Engineer: A tyrosine on one of the strands of bacterial large ribosomal subunit protein uL23 offers a polar hydroxyl amid nonpolar side chains. That protein is the target for a 90-residue minibinder.

Target sequence: MRNVSEILVRPMVTEKSHVQLDQHGAYTFVVANDANKIEIAYAIEKQFNVKVTAVRTLRYAGKMKRMGKWAGRKASWKKAVVTLAEGDSIEIFEGV

Starting binder: PSEKEVLLAAIKESLRQLKGYIKRFKKSNPEMARYARRVYNGVKWVYNLLKRMKKSDPPGARHIILMYAHLAVLYFLIARYRAEKALAAQ

Backbone model:
Amino acid sequence: MRNVSEILVRPMVTEKSHVQLDQHGAYTFVVANDANKIEIAYAIEKQFNVKVTAVRTLRYAGKMKRMGKWAGRKASWKKAVVTLAEGDSIEIFEGV
Amino acid sequence: PSEKEVLLAAIKESLRQLKGYIKRFKKSNPEMARYARRVYNGVKWVYNLLKRMKKSDPPGARHIILMYAHLAVLYFLIARYRAEKALAAQ
Repeated sequence: MRNVSEILVRPMVTEKSHVQLDQHGAYTFVVANDANKIEIAYAIEKQFNVKVTAVRTLRYAGKMKRMGKWAGRKASWKKAVVTLAEGDSIEIFEGV
Repeated sequence: PSEKEVLLAAIKESLRQLKGYIKRFKKSNPEMARYARRVYNGVKWVYNLLKRMKKSDPPGARHIILMYAHLAVLYFLIARYRAEKALAAQ
């Protein structure tokens, strides 16, 4: 299993992602394009000492970069929506 | 601006707003004030960690710090969402 840093790129911080976390306990991450659900679950569990119950992945095509009539495609990226076991959360708080 | 600079600015503003919510809820909603205080403390801890991060630190260590910095902003947004709902209900 490769290192966590090779699997998880960063958490997504958007208006939708914080609502999803607040209402459903679902964390959204940008992950390596070639990461599979097993690797993603492992990385989250290892890094944050939590149990993952579900992972959903979505791949997005890279944005087209326009230069006049010419267009180039940026690299695609992958999003993972991760659900934790009941009672688990990724903590940044001192003393809970 | 660098990812570190962007996140530091976002976190600094987050701390400012959290302090405001703590003050606004201190008497009217002590439970919300305590919640905002807990978030503030966590975000402050991450702020100090990110501020001390150097480009010469191992890439793995920098990655972890940046990941927690993004999480700090995320938890601030949740706290703001809840605080604004509480204020609207007053």

How do they meet?

Analyst: The structures and binding effects here are all computed, and none is an experimental result. The binder presents its third helix. Its Y75 hydrogen bonds to that tyrosine, target Y27, while its M67, H70 and L71 gather around target P11. Farther along, binder L74 and I78 lie against target H18 and L21, and binder R82 forms a salt bridge with target D22.

Engineer: What does W45F do, in the binder's second helix?

Analyst: Computed binding goes up, making this mutant the running best. The tryptophan only grazes target I92, whereas phenylalanine rests against target F93. The smaller ring may fit more easily beside that aromatic neighbor.

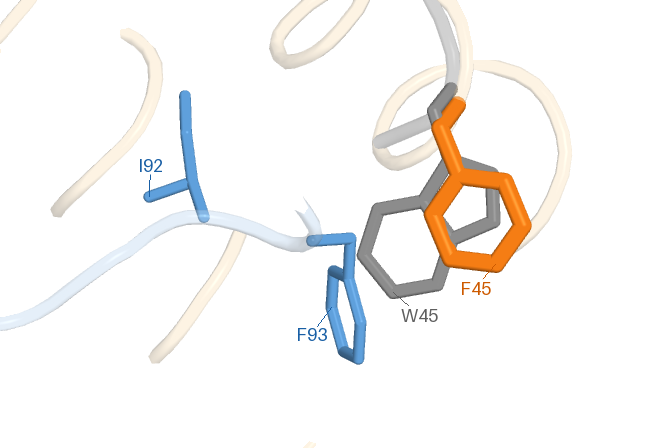
W45F beside target I92 and F93, with the old side chain gray, the new one orange and target residues blue. Only one of the repeated predictions is pictured each time, with dashes for its possible hydrogen bonds; the text goes by what most predictions agree on, which may be fewer bonds.

Engineer: And F45G+I64L+Y68M on top of that?

Analyst: Predicted binding is about level, so the running best stands. Glycine loses the contact with target F93, and methionine only brushes I92 where tyrosine covered target F48 and I92. Meanwhile, binder L64 settles against target Q47 and binder Y75 picks up F93, so gains may offset losses.

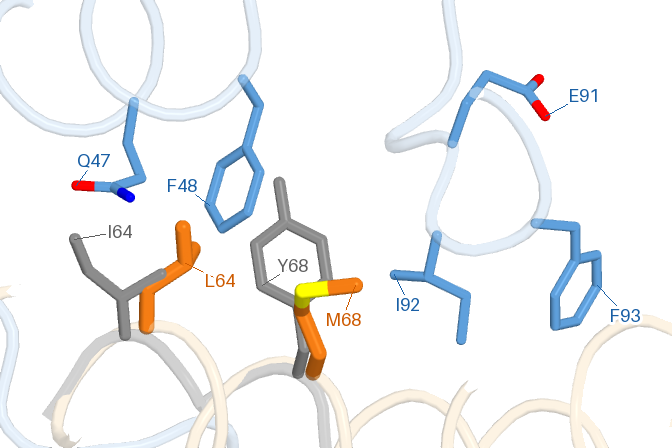
Y68M and I64L near target Q47, F48, I92 and F93.

Engineer: What about Y75S?

Analyst: It is expected to be a weaker binder and is dropped. Tyrosine contacts target L21 and I92 and hydrogen bonds to Y27 and the I90 backbone. Serine keeps only a faint touch on I92 and probably leaves this spot underfilled.

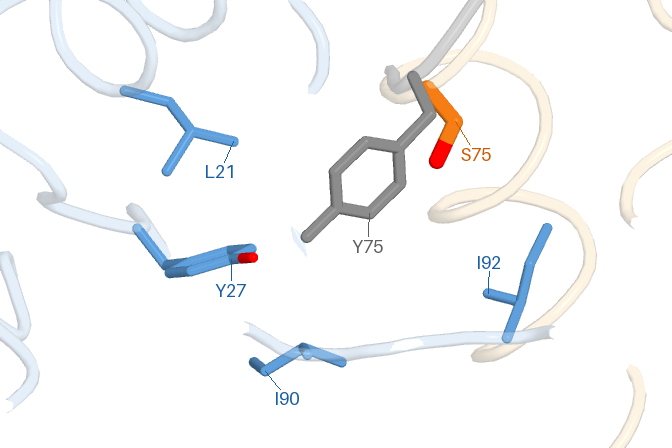
Y75S with target L21, Y27, I90 and I92.

Engineer: How does L74Y fare, next door?

Analyst: Computed binding goes down sharply, so leucine stays. It sits against target H18 and L21, where a longer, rigid ring may not fit. The mutant has no reliable modelled placement, so crowding is only an inference.

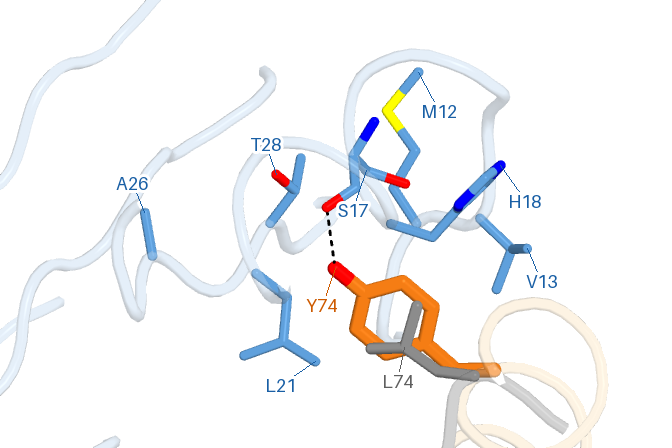
L74Y among target V13, S17, H18 and L21.

Engineer: What happens with G42S, in the second helix?

Analyst: Predicted binding hardly moves, and the mutation is left out. Glycine skims target I92 and serine meets target F93, but that contact brings no evident benefit.

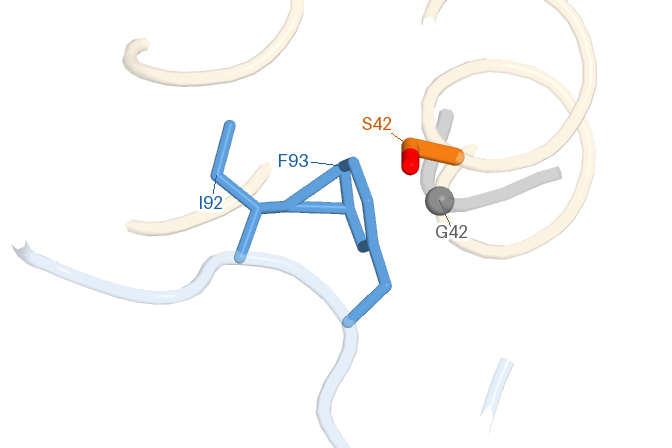
G42S beside target I92 and F93.

Engineer: And M67W, in the third helix?

Analyst: It is predicted to diminish binding greatly and is discarded. The flexible methionine lies against target L8, P11 and F48. With tryptophan, the binder cannot be placed with confidence, perhaps because this nonpolar patch cannot accommodate a bulky double ring.

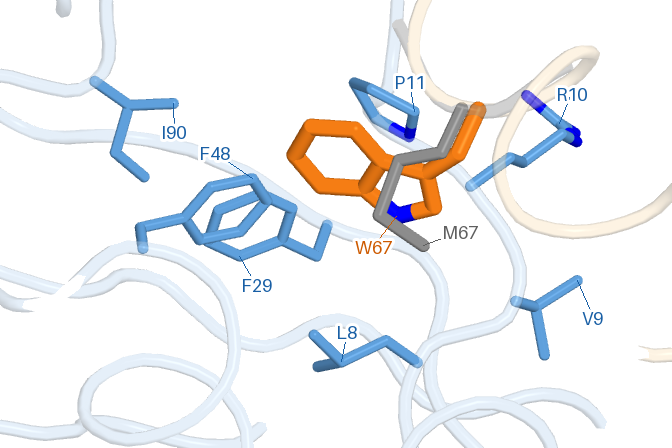
M67W with target L8, P11, F29 and F48.

Engineer: What does L49F do?

Analyst: Computed binding is essentially unchanged, so leucine remains. Neither side chain at this second-helix position makes lasting contact with the target.

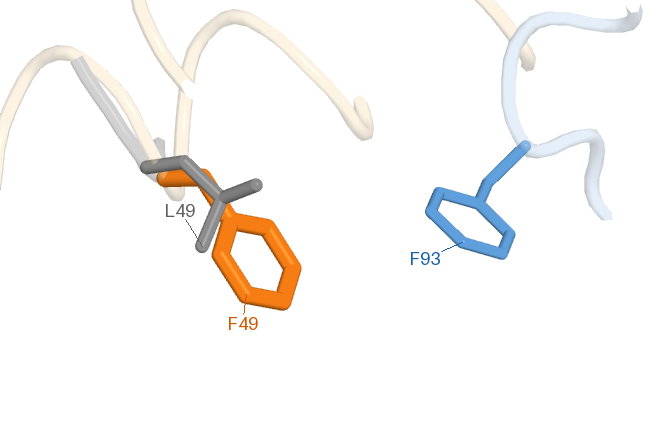
L49F near target F93.

Engineer: How about Y75L?

Analyst: This mutant is expected to be a stronger binder and becomes the running best. Leucine keeps target I92 but gives up L21 and the tyrosine's hydrogen bonds. Elsewhere, binder H63 gains a hydrogen bond to the target S5 backbone, and binder Y68 gains one to target Q47, while some packing on target P11, V13 and L21 disappears. The helix may settle differently, since the local contacts alone don't explain the gain.

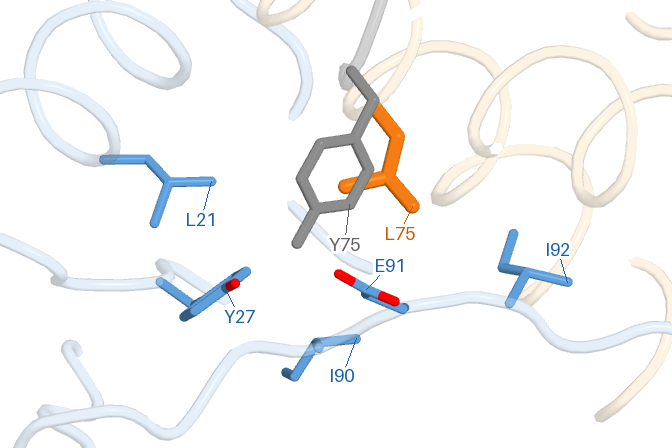
Y75L with target L21, Y27, I90 and I92.

Engineer: What comes of H70I, in the same helix?

Analyst: It is predicted to diminish binding severely, so the running best keeps histidine. That ring lies against target R10 and P11. The mutant's placement is too uncertain to show what the branched, nonpolar isoleucine does instead.

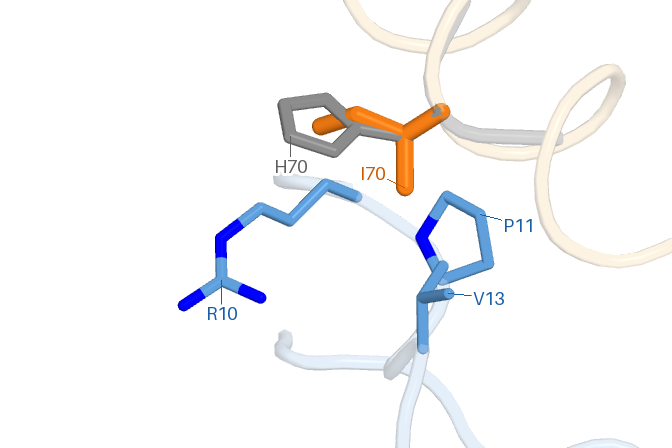
H70I laid onto the earlier design's pose, with target R10, P11 and V13.

Engineer: And L75F?

Analyst: Computed binding goes down steeply, and leucine is retained. Both residues contact target I92, which explains little. The mutant loses the salt bridge from binder R38 to target E91 and the contacts of binder H63 and I64 with target S5, suggesting that the effect spreads along the interface.

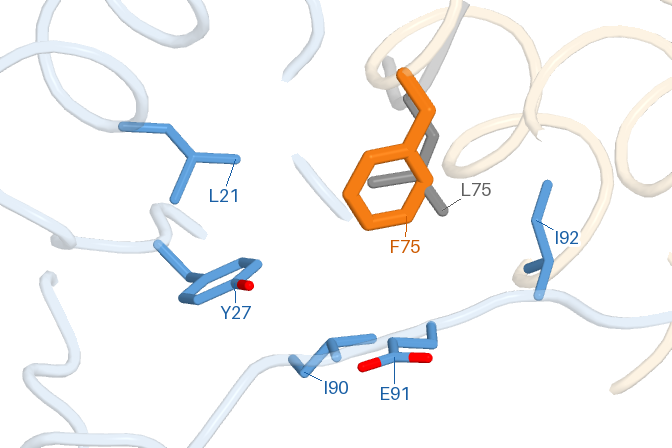
L75F with target L21, Y27, E91 and I92.

Engineer: What about F45K+K54E+I64K?

Analyst: This mutant is expected to be a much weaker binder and is set aside. Binder F45 now rests on target E94 and G95, and binder I64 on target S5. Their replacements only graze the target, K45 at F93 and V96, and K64 at Q47 and G95. Binder position 54, in a loop, makes no lasting contact either way. Trading nonpolar packing for charged side chains may be costly, but no single mutation can be blamed.

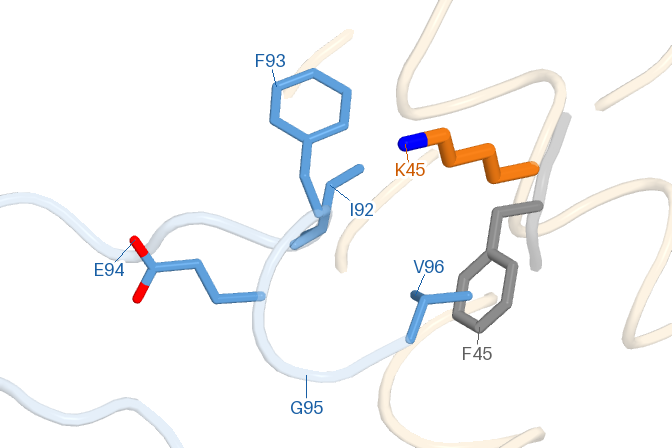
F45K near target F93, E94, G95 and V96.

Engineer: How does I78R fare, farther along the third helix?

Analyst: It is predicted to boost binding and joins the running best. Isoleucine contacts target H18 and L21. Arginine keeps L21 and forms a salt bridge with target E91, which binder R38 gives up. Its long stem and charged tip plausibly suit a nonpolar surface with an acidic rim.

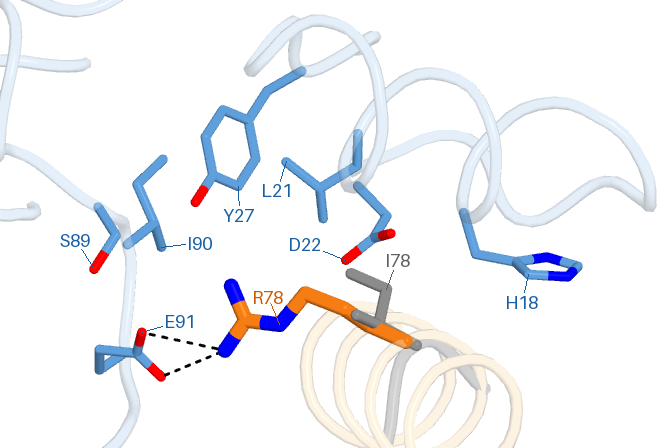
I78R with target H18, L21, D22 and E91.

Engineer: And Y68H+L71N+L74M?

Analyst: Computed binding goes down a long way, and none of these is kept. The binder adopts a different pose, with its residue 68 leaving target Q47, F48 and I92 for P11 and V13. In the running best, binder L71 covers target P11, F48, I90 and I92, and binder L74 covers target S17, H18 and L21. Neither replacement holds a contact. Polar asparagine seems ill suited to that nonpolar patch, though its effect isn't isolated.

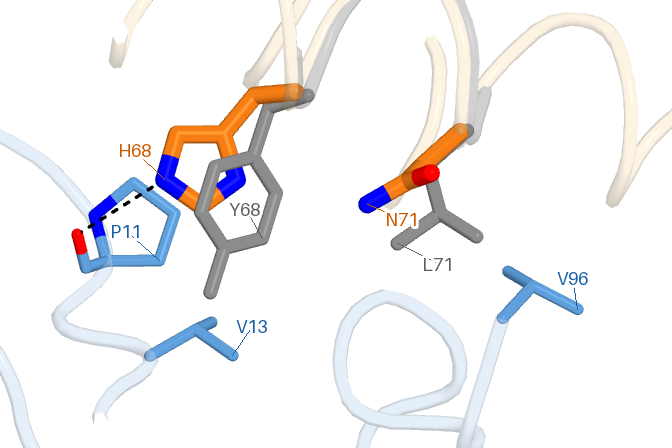
Y68H and L71N, with the old binder laid onto the new pose, near target P11, V13 and V96.

Engineer: What does V6Q do, in the first helix?

Analyst: Predicted binding stays about the same, and valine remains. Neither residue engages the target.

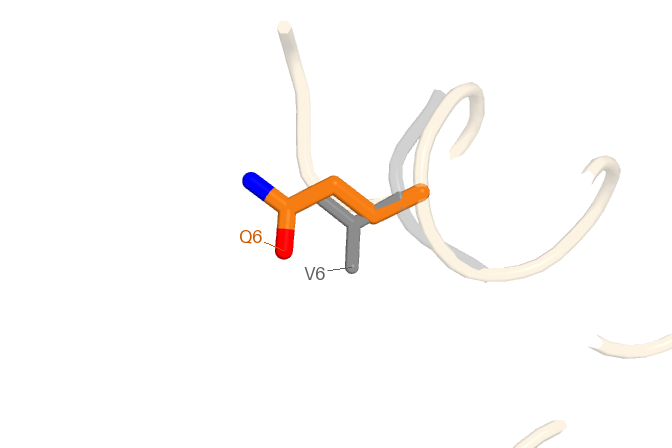
V6Q, with no target residue close enough to be drawn.

Engineer: How about E31K+H70I+L75H?

Analyst: Computed binding goes up, and all three enter the running best. Binder H75 keeps leucine's contact with target I92, drops E91 and restores a hydrogen bond to target Y27. Binder I70 retains target P11 but not R10, while position 31, in the second helix, stays out of contact. Binder M67 also regains target P11, and binder L71 meets Y27. H70I alone sharply diminishes predicted binding in an earlier design, so its effect appears to depend on its surroundings. The new hydrogen bond may help, but the credit belongs to the combination.

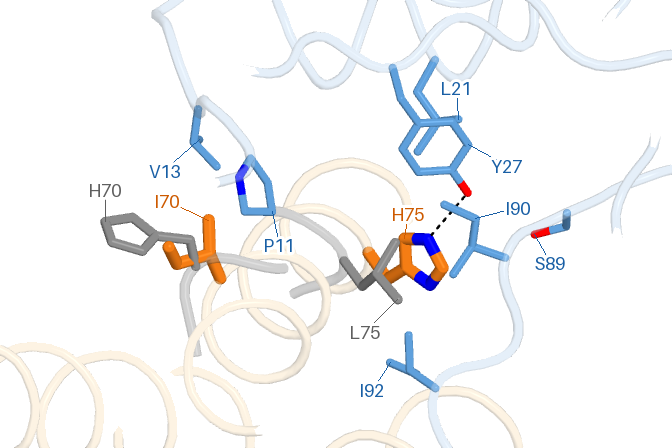
L75H and H70I with target P11, V13, Y27 and I92.

Engineer: And A36L, in the second helix?

Analyst: Computed binding holds steady, so alanine stays. Neither side chain makes a persistent target contact.

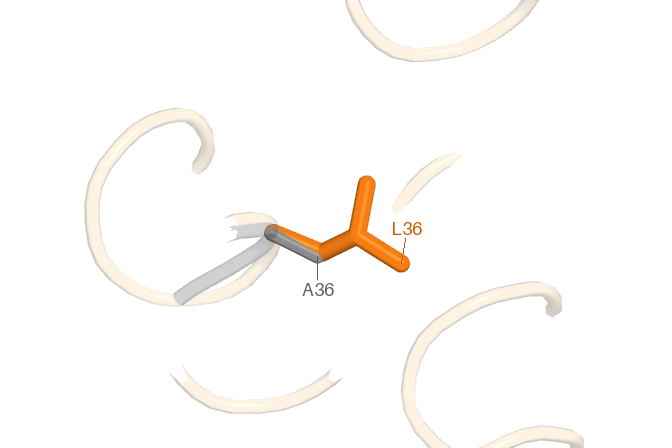
A36L, with no target residue near enough to be drawn.

Engineer: Which design comes out best overall?

Analyst: The one carrying E31K+W45F+H70I+Y75H+I78R relative to the start. It is expected to be a far stronger binder, and its interface is modelled with confidence.

Final binder: PSEKEVLLAAIKESLRQLKGYIKRFKKSNPKMARYARRVYNGVKFVYNLLKRMKKSDPPGARHIILMYAILAVLHFLRARYRAEKALAAQ

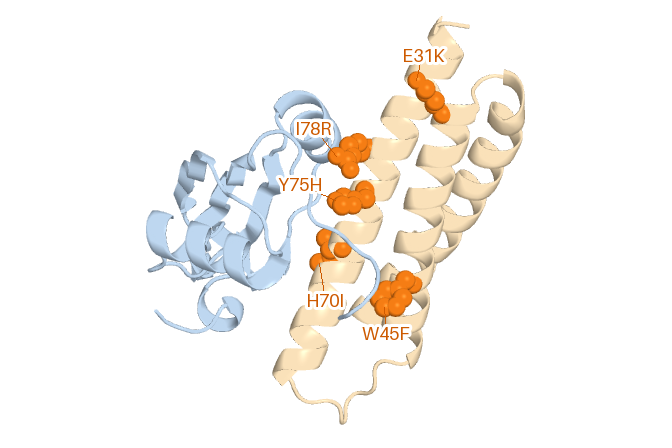
The whole final complex, with the target pale blue, the binder pale orange and side chains that differ from the start as orange spheres.

Engineer: So what does this target want from a binder?

Analyst: The predictions favor a helix with a nonpolar, aliphatic center: binder M67 on target P11, L71 on P11, Y27, F48 and I90, and L74 on S17, H18 and L21. Binder Y68 and F45 flank it, covering target F48, I92 and F93. At one end, binder H63 hydrogen bonds to the target backbone. At the other, arginines suit the acidic rim, with binder R78 finally resting on target L21 and D22, and R82 bridging to D22.

Binder position 75 is selective and sensitive to context. Leucine is favored over tyrosine, and histidine, bonded to target Y27, does well alongside I70 and K31. The predictions argue against serine or phenylalanine at 75, H70I on its own, bulky rings at 67 or 74, and combinations that put polar or charged residues in place of nonpolar contacts. Single mutations away from the interface make little computed difference.